# Substitutions in a minibinder against a Robinsoniella N-acetyltransferase

The target is UDP-4-amino-4,6-dideoxy-N-acetyl-alpha-D-glucosamine N-acetyltransferase from Robinsoniella.

Target sequence: MVLGVYGAGGNGKILVDLAETVNMFKQRWQEIVFIDDVIGVSESYRKRVYTFEEAITAYDPDEIEFAVSVGDPADRELLYRRIKDNGYYLATIIHPHSNISPSLIAGEGLIVANGFIGSDVTLGDNVAVGYMALIGHDTCVKSNTMISAGVFIAGHCSVEEKVYIGPAAAIRDRLRIGTASVIGMNAAVYKDVPAHTTAIGNPAKCIVRENGKKLF

Starting binder sequence: MVEITPEDLELLKRIFGSDDEDDIREFRRKYFGRDPNRKLREFSPEKLRSQYSLFLKRKAAREQ

The two are predicted to dock like this:
Amino acid sequence: MVLGVYGAGGNGKILVDLAETVNMFKQRWQEIVFIDDVIGVSESYRKRVYTFEEAITAYDPDEIEFAVSVGDPADRELLYRRIKDNGYYLATIIHPHSNISPSLIAGEGLIVANGFIGSDVTLGDNVAVGYMALIGHDTCVKSNTMISAGVFIAGHCSVEEKVYIGPAAAIRDRLRIGTASVIGMNAAVYKDVPAHTTAIGNPAKCIVRENGKKLF
Amino acid sequence: MVEITPEDLELLKRIFGSDDEDDIREFRRKYFGRDPNRKLREFSPEKLRSQYSLFLKRKAAREQ
């Protein structure tokens, strides 16, 4: 099996390091490569760089699987759709030191960079869980959501699709975090966050975000 | 591994314009074998033809 890390930037290097760590505990991938449609080089971080078209020309879906390294949820969804629409699959990559309840139900392409996932958690497709993040019991996190490092999500939360939760943010129990919302770095969230809004501060306050504006 | 249904085999023959059941079964296995819940109807006929063309191209290149 080949692993294609989609995105050859800094987050891509981190994901390669995670995958190499997984291989040290149990060999899963005989080769790790980058997929990048923009960077314009054939090698980075001592790995081959393919465009997506080059990769799907060279490999069948039973020979390569992809992992999405980009953090922006709209871009994560775009790459997820590109992979799936071409008949390919996303790899689940979990740091071996992660503390994960055996009750976890997750979709395809889960990334856990060494975190805690509590009892009866449900995760959608293409969810990323950053270093030292905690997902509390009975919480649901929907597809293409990015959970950054040090995030705390308490129990019984509903995190919708394409949410970005910034580093060190804390979310109170029993909240709904709406589709395509942004939780700012170090925000303390005590109330539901509407779709397409940004929650900033402690206590967090919601503002409406301009359509199409990227986070990064 | 889930075997291709007779209905799906006949559908793919029509979409691909091919009676080569061995190639169609191998394509089905490589593209759908990992996830038994993946449905043919998730893909347009045009997308399926494009992917089958790539599959045949790779297969031909490896036999050289």

All structures and binding outcomes here are computed predictions, not measurements.

## Arg34Phe

Arg34Phe puts an aromatic ring in a binder loop. The original arginine forms a salt bridge with target Glu65, lies against Tyr89 and hydrogen-bonds to the backbone of Leu90.

Predicted affinity is far lower than for the starting design, which remains the baseline. The variant has no reliable bound structure. Phenylalanine can make neither of the arginine's polar contacts, which may explain the loss.

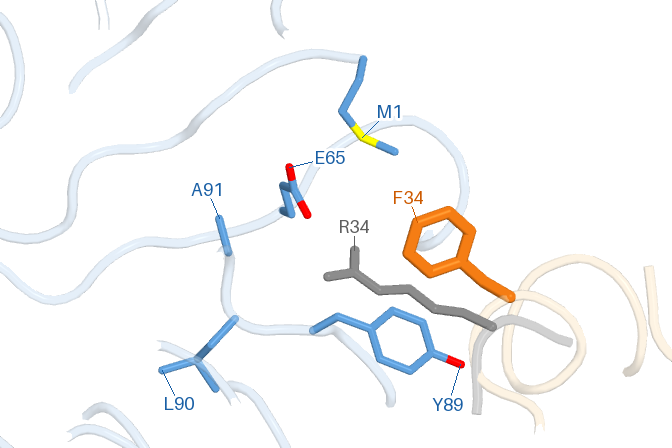
Arg34Phe near target Glu65, Tyr89 and Leu90, with the old side chain in gray, the new one in orange and target residues in blue. Throughout, dashed lines are the polar contacts of just the one model drawn; the text counts only contacts that most of the models share.

## Lys30Met

Lys30Met changes the binder's second helix, where lysine rests against target Asp60 and Asp62 and forms salt bridges with both.

After this substitution, computed affinity is greatly reduced, and the binder's placement becomes uncertain. Methionine offers a long, flexible chain without a charge, so this acidic target loop probably needs a positive partner.

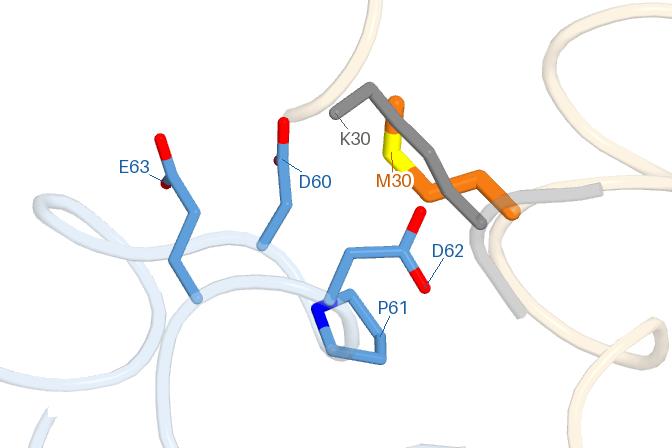
Lys30Met beside target Asp60, Pro61, Asp62 and Glu63.

## Arg34Asp

Consider Arg34Asp, which reverses the charge of the binder residue touching target Glu65, Tyr89 and Leu90.

Relative to the baseline, predicted affinity is sharply lowered, and no trustworthy contacts emerge. A short, acidic side chain would give up the salt bridge and might also repel Glu65.

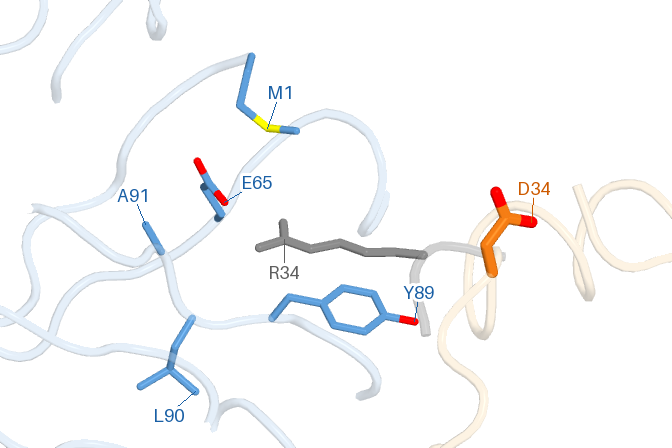
Arg34Asp, laid onto the earlier design's pose, near target Glu65, Tyr89 and Leu90.

## Arg58Asn

Arg58Asn shortens a side chain in the binder's third helix. The arginine runs along target residues Thr57 through Asp60, hydrogen-bonds to the Ile56 backbone and forms a salt bridge with Asp60.

When this variant is modeled, the complex is strongly destabilized and its arrangement is unclear. Asparagine can donate hydrogen bonds, but it likely lacks the reach and charge to serve this whole stretch.

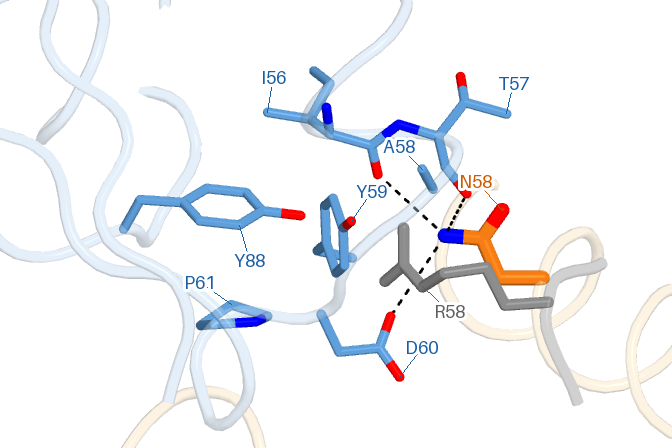
Arg58Asn with target residues Ile56 through Pro61 and Tyr88.

## Asp35Ser

Asp35Ser removes a negative charge from the binder loop, where aspartate contacts target Tyr89 and sits near the similarly charged Glu108.

The variant is expected to be far less able to bind, and it cannot be placed with confidence. Easing a repulsion ought to help, so the contacts do not readily explain this result. The aspartate may help shape its own loop.

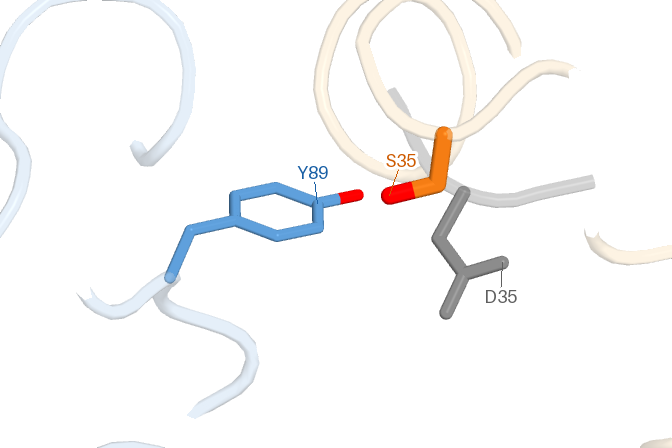
Asp35Ser next to target Tyr89.

## Arg34Lys

Arg34Lys keeps a positive charge at the binder position that engages target Glu65, Tyr89 and the Leu90 backbone.

Against the baseline, predicted affinity is much lower, with no dependable binding geometry. Charge alone appears insufficient. Arginine's flat guanidinium group can donate hydrogen bonds in several directions while lying against a ring, a combination that lysine's amine reproduces poorly.

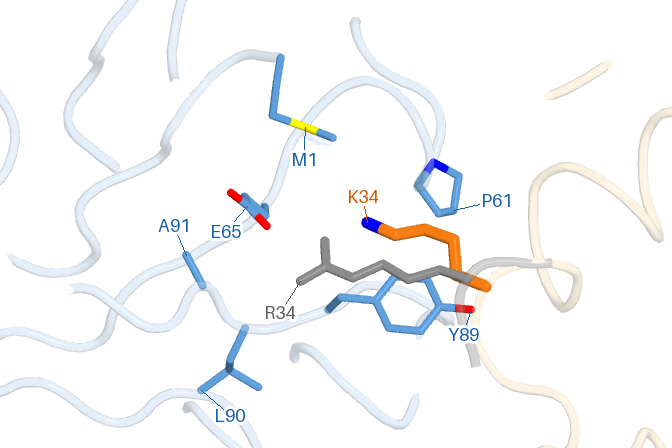
Arg34Lys among target Pro61, Glu65, Tyr89 and Leu90.

## Arg34Ile

Arg34Ile introduces a branched hydrocarbon where the binder's arginine links target Glu65 and Leu90 alongside Tyr89.

Modeled affinity drops steeply after the substitution, leaving the new contacts undefined. Isoleucine's side chain is short and cannot form hydrogen bonds, so the link to both polar partners is presumably lost.

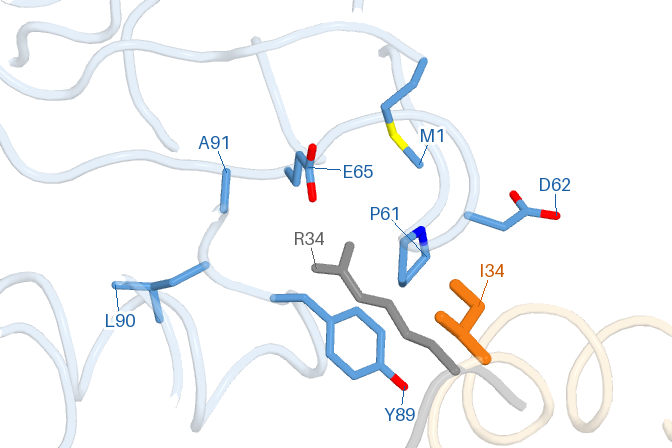
Arg34Ile with target Asp62, Glu65, Tyr89 and Leu90.

## Arg34Leu

Take Arg34Leu, which replaces the same binder arginine, the partner of target Glu65, Tyr89 and Leu90, with a hydrocarbon that branches farther from the backbone.

Predicted affinity falls far below the baseline, and the model finds no convincing complex. The shared outcome for leucine and isoleucine points to the missing guanidinium group more than to the position of the branch.

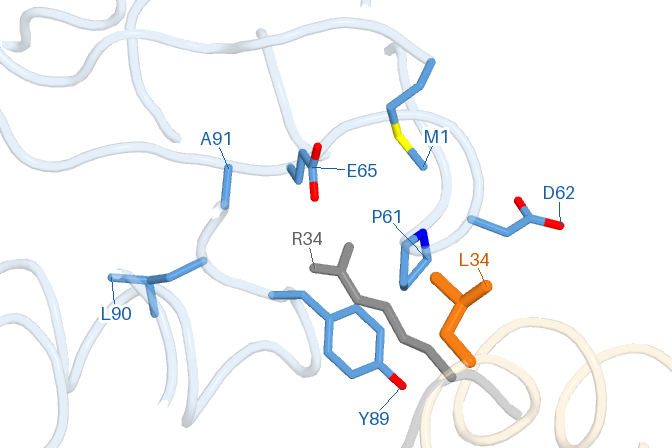
Arg34Leu with target Pro61, Glu65, Tyr89 and Leu90.

## Lys47Gln

Lys47Gln places a neutral amide in the binder's third helix. The lysine leans on target Asp85 and hydrogen-bonds to Asn86.

In the model, the complex is greatly stabilized, and this variant becomes the baseline. Gln47 only grazes Asp85, while binder Leu54 gains a contact with target Ile56. The benefit may therefore be indirect, with the helix settling in a way that brings two hydrophobic side chains together.

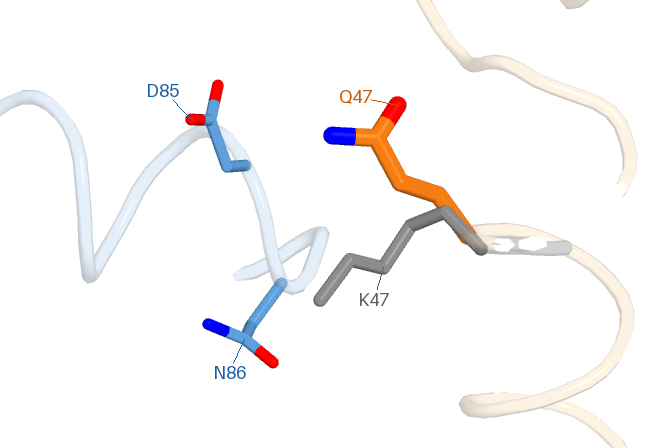
Lys47Gln beside target Asp85 and Asn86.

## Arg34Tyr

On the baseline carrying Gln47, Arg34Tyr substitutes a hydroxyl-bearing ring for the binder arginine that contacts target Glu65, Tyr89 and Leu90.

The binder is predicted to be much less able to hold the target, and its position is unresolved. Tyrosine offers a flat face and a hydrogen-bond donor, but these apparently cannot replace a charged group with several donors.

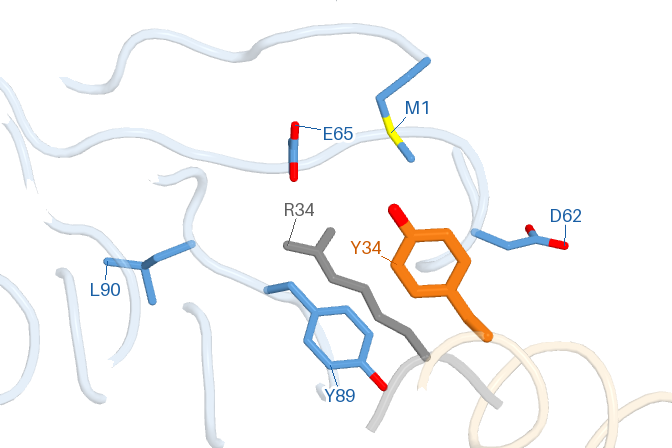
Arg34Tyr near target Asp62, Glu65, Tyr89 and Leu90.

## Arg38Tyr

Arg38Tyr alters another loop arginine in the binder. Arg38 hydrogen-bonds to target Tyr89 and the backbones of Gly87 and Tyr88. It also rests on Gly87 and Tyr89, close to the positive Lys84.

Computed affinity is far lower than the baseline's, with no credible docked arrangement. Tyrosine removes the charge near Lys84, but its single hydroxyl probably cannot sustain the hydrogen-bond network.

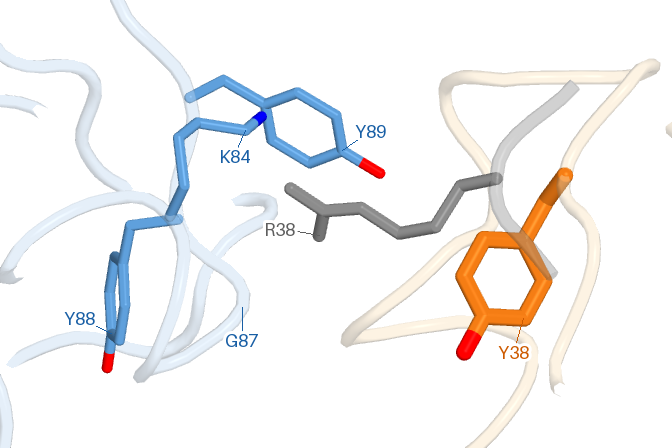
Arg38Tyr with target Lys84, Gly87, Tyr88 and Tyr89.

## Arg62Lys

Arg62Lys lies near the end of the binder's third helix. The arginine forms salt bridges with target Asp60 and Glu63 and a hydrogen bond with the Ala58 backbone.

Predicted affinity improves after this substitution, which joins Lys47Gln in the baseline. Lysine keeps both salt bridges and gives up the backbone bond. Charge seems to be the main requirement here, unlike at binder position 34, although the contacts do not show why lysine is preferred.

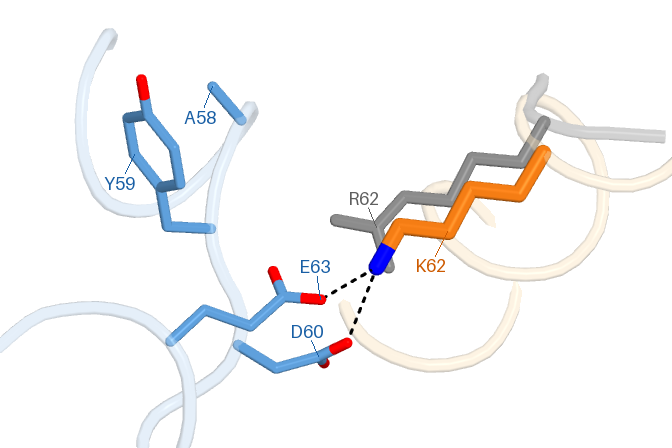
Arg62Lys beside target Ala58, Tyr59, Asp60 and Glu63.

## Asp35Ile

Consider Asp35Ile in the binder loop. In the current baseline, the aspartate still touches target Tyr89 but is no longer close to Glu108.

Expected affinity is greatly lowered, and the bound structure is too uncertain to interpret. A hydrophobic group might seem a good neighbor for tyrosine, yet isoleucine fares as serine does. Both results fit a role for aspartate in organizing the loop, without establishing it.

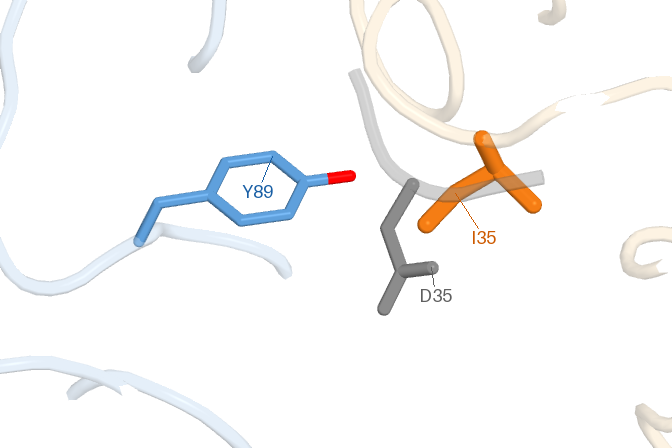
Asp35Ile next to target Tyr89.

## Gln51Arg

Gln51Arg adds length and positive charge on the binder's third helix. In this baseline, the glutamine hydrogen-bonds to the backbone of target Asp85 and lies against Asn86.

When the substitution is modeled, the complex is severely destabilized and yields no reliable contacts. Despite the acidic Asp85 nearby, the site may be unable to accommodate a bulky charged group.

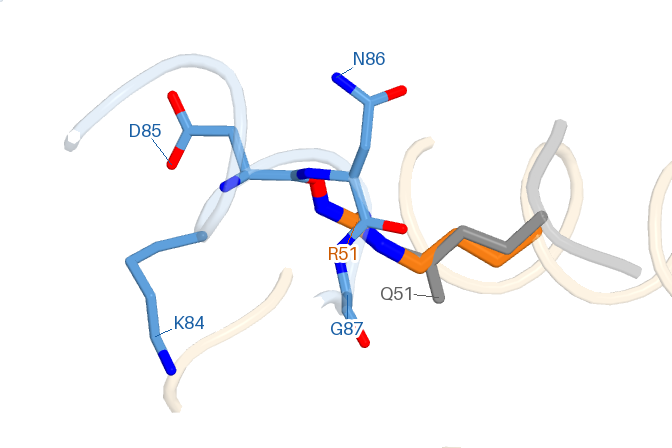
Gln51Arg with target Lys84, Asp85, Asn86 and Gly87.

## Phe43Met

Phe43Met exchanges a ring for a flexible chain at a binder loop position that covers target Asp85 and Gly87.

This variant is predicted to be less able to bind, so phenylalanine stays. Met43 touches Gly87 but loses Asp85. Elsewhere, binder Arg38 gains a hydrogen bond to the target Lys84 backbone, and binder Gln51 switches its hydrogen bond from the Asp85 backbone to Asn86. These adjustments apparently do not make up for the ring's broader coverage.

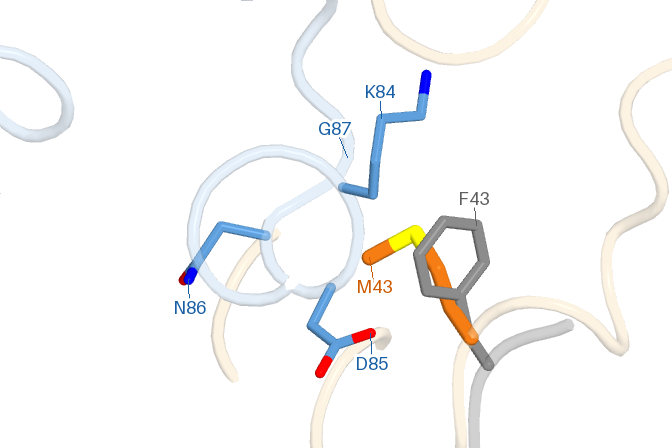
Phe43Met near target residues Lys84 through Gly87.

## Gln51Met

Gln51Met puts a nonpolar chain of similar size in place of the binder glutamine that touches target Asn86 and bonds to the Asp85 backbone.

Predicted affinity is higher than the baseline's, and the substitution is kept. Met51 still rests against Asn86, without the hydrogen bond. That bond may be worth little once the cost of stripping water from glutamine is paid. Charged arginine would pay more still, which fits its result here.

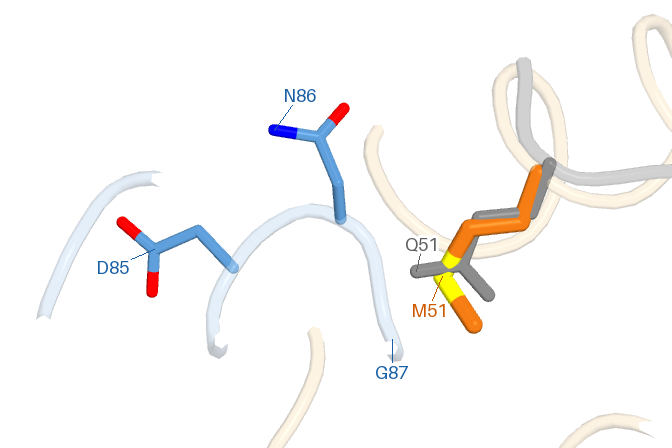
Gln51Met beside target Asp85, Asn86 and Gly87.

## Lys47Gln/Gln51Met/Arg62Lys

The best design overall is Lys47Gln/Gln51Met/Arg62Lys. Its interface is modeled with confidence, and its predicted affinity is far above that of the starting binder.

Final binder sequence: MVEITPEDLELLKRIFGSDDEDDIREFRRKYFGRDPNRKLREFSPEQLRSMYSLFLKRKAAKEQ

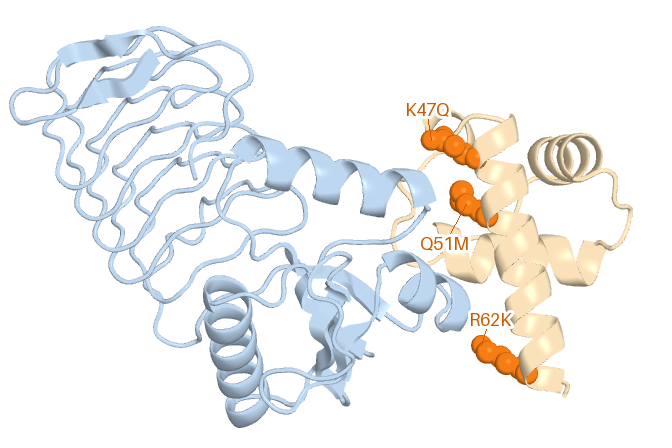
The whole final complex, with the target in pale blue, the binder in pale orange and the Lys47Gln/Gln51Met/Arg62Lys side chains as orange spheres.

## What this target wants from a binder

The predictions favor long, positive side chains around target Asp60, Asp62 and Glu63, supplied by binder Lys30, Arg58 and Lys62. Along target Gly87 through Leu90, they favor arginines at binder positions 34 and 38, which both bond to the backbone, with Arg34 also pairing with Glu65. Binder Tyr31 adds contacts with target Pro61, Gly87 and Tyr89, though no variant tests it.

Near target Asp85 and Asn86, the predictions prefer neutral binder residues: an aromatic ring at 43, glutamine at 47 and methionine at 51. The glutamine comes with a hydrophobic contact between binder Leu54 and target Ile56. Each retained substitution gives up a hydrogen bond, so such bonds alone are a poor guide to predicted affinity.

In the binder, the predictions argue against neutralizing Lys30, shortening and neutralizing Arg58, putting tyrosine at 38 or placing arginine at 51. They also favor leaving Asp35 alone despite its modest contact, and keeping Arg34, for which even lysine is a poor replacement.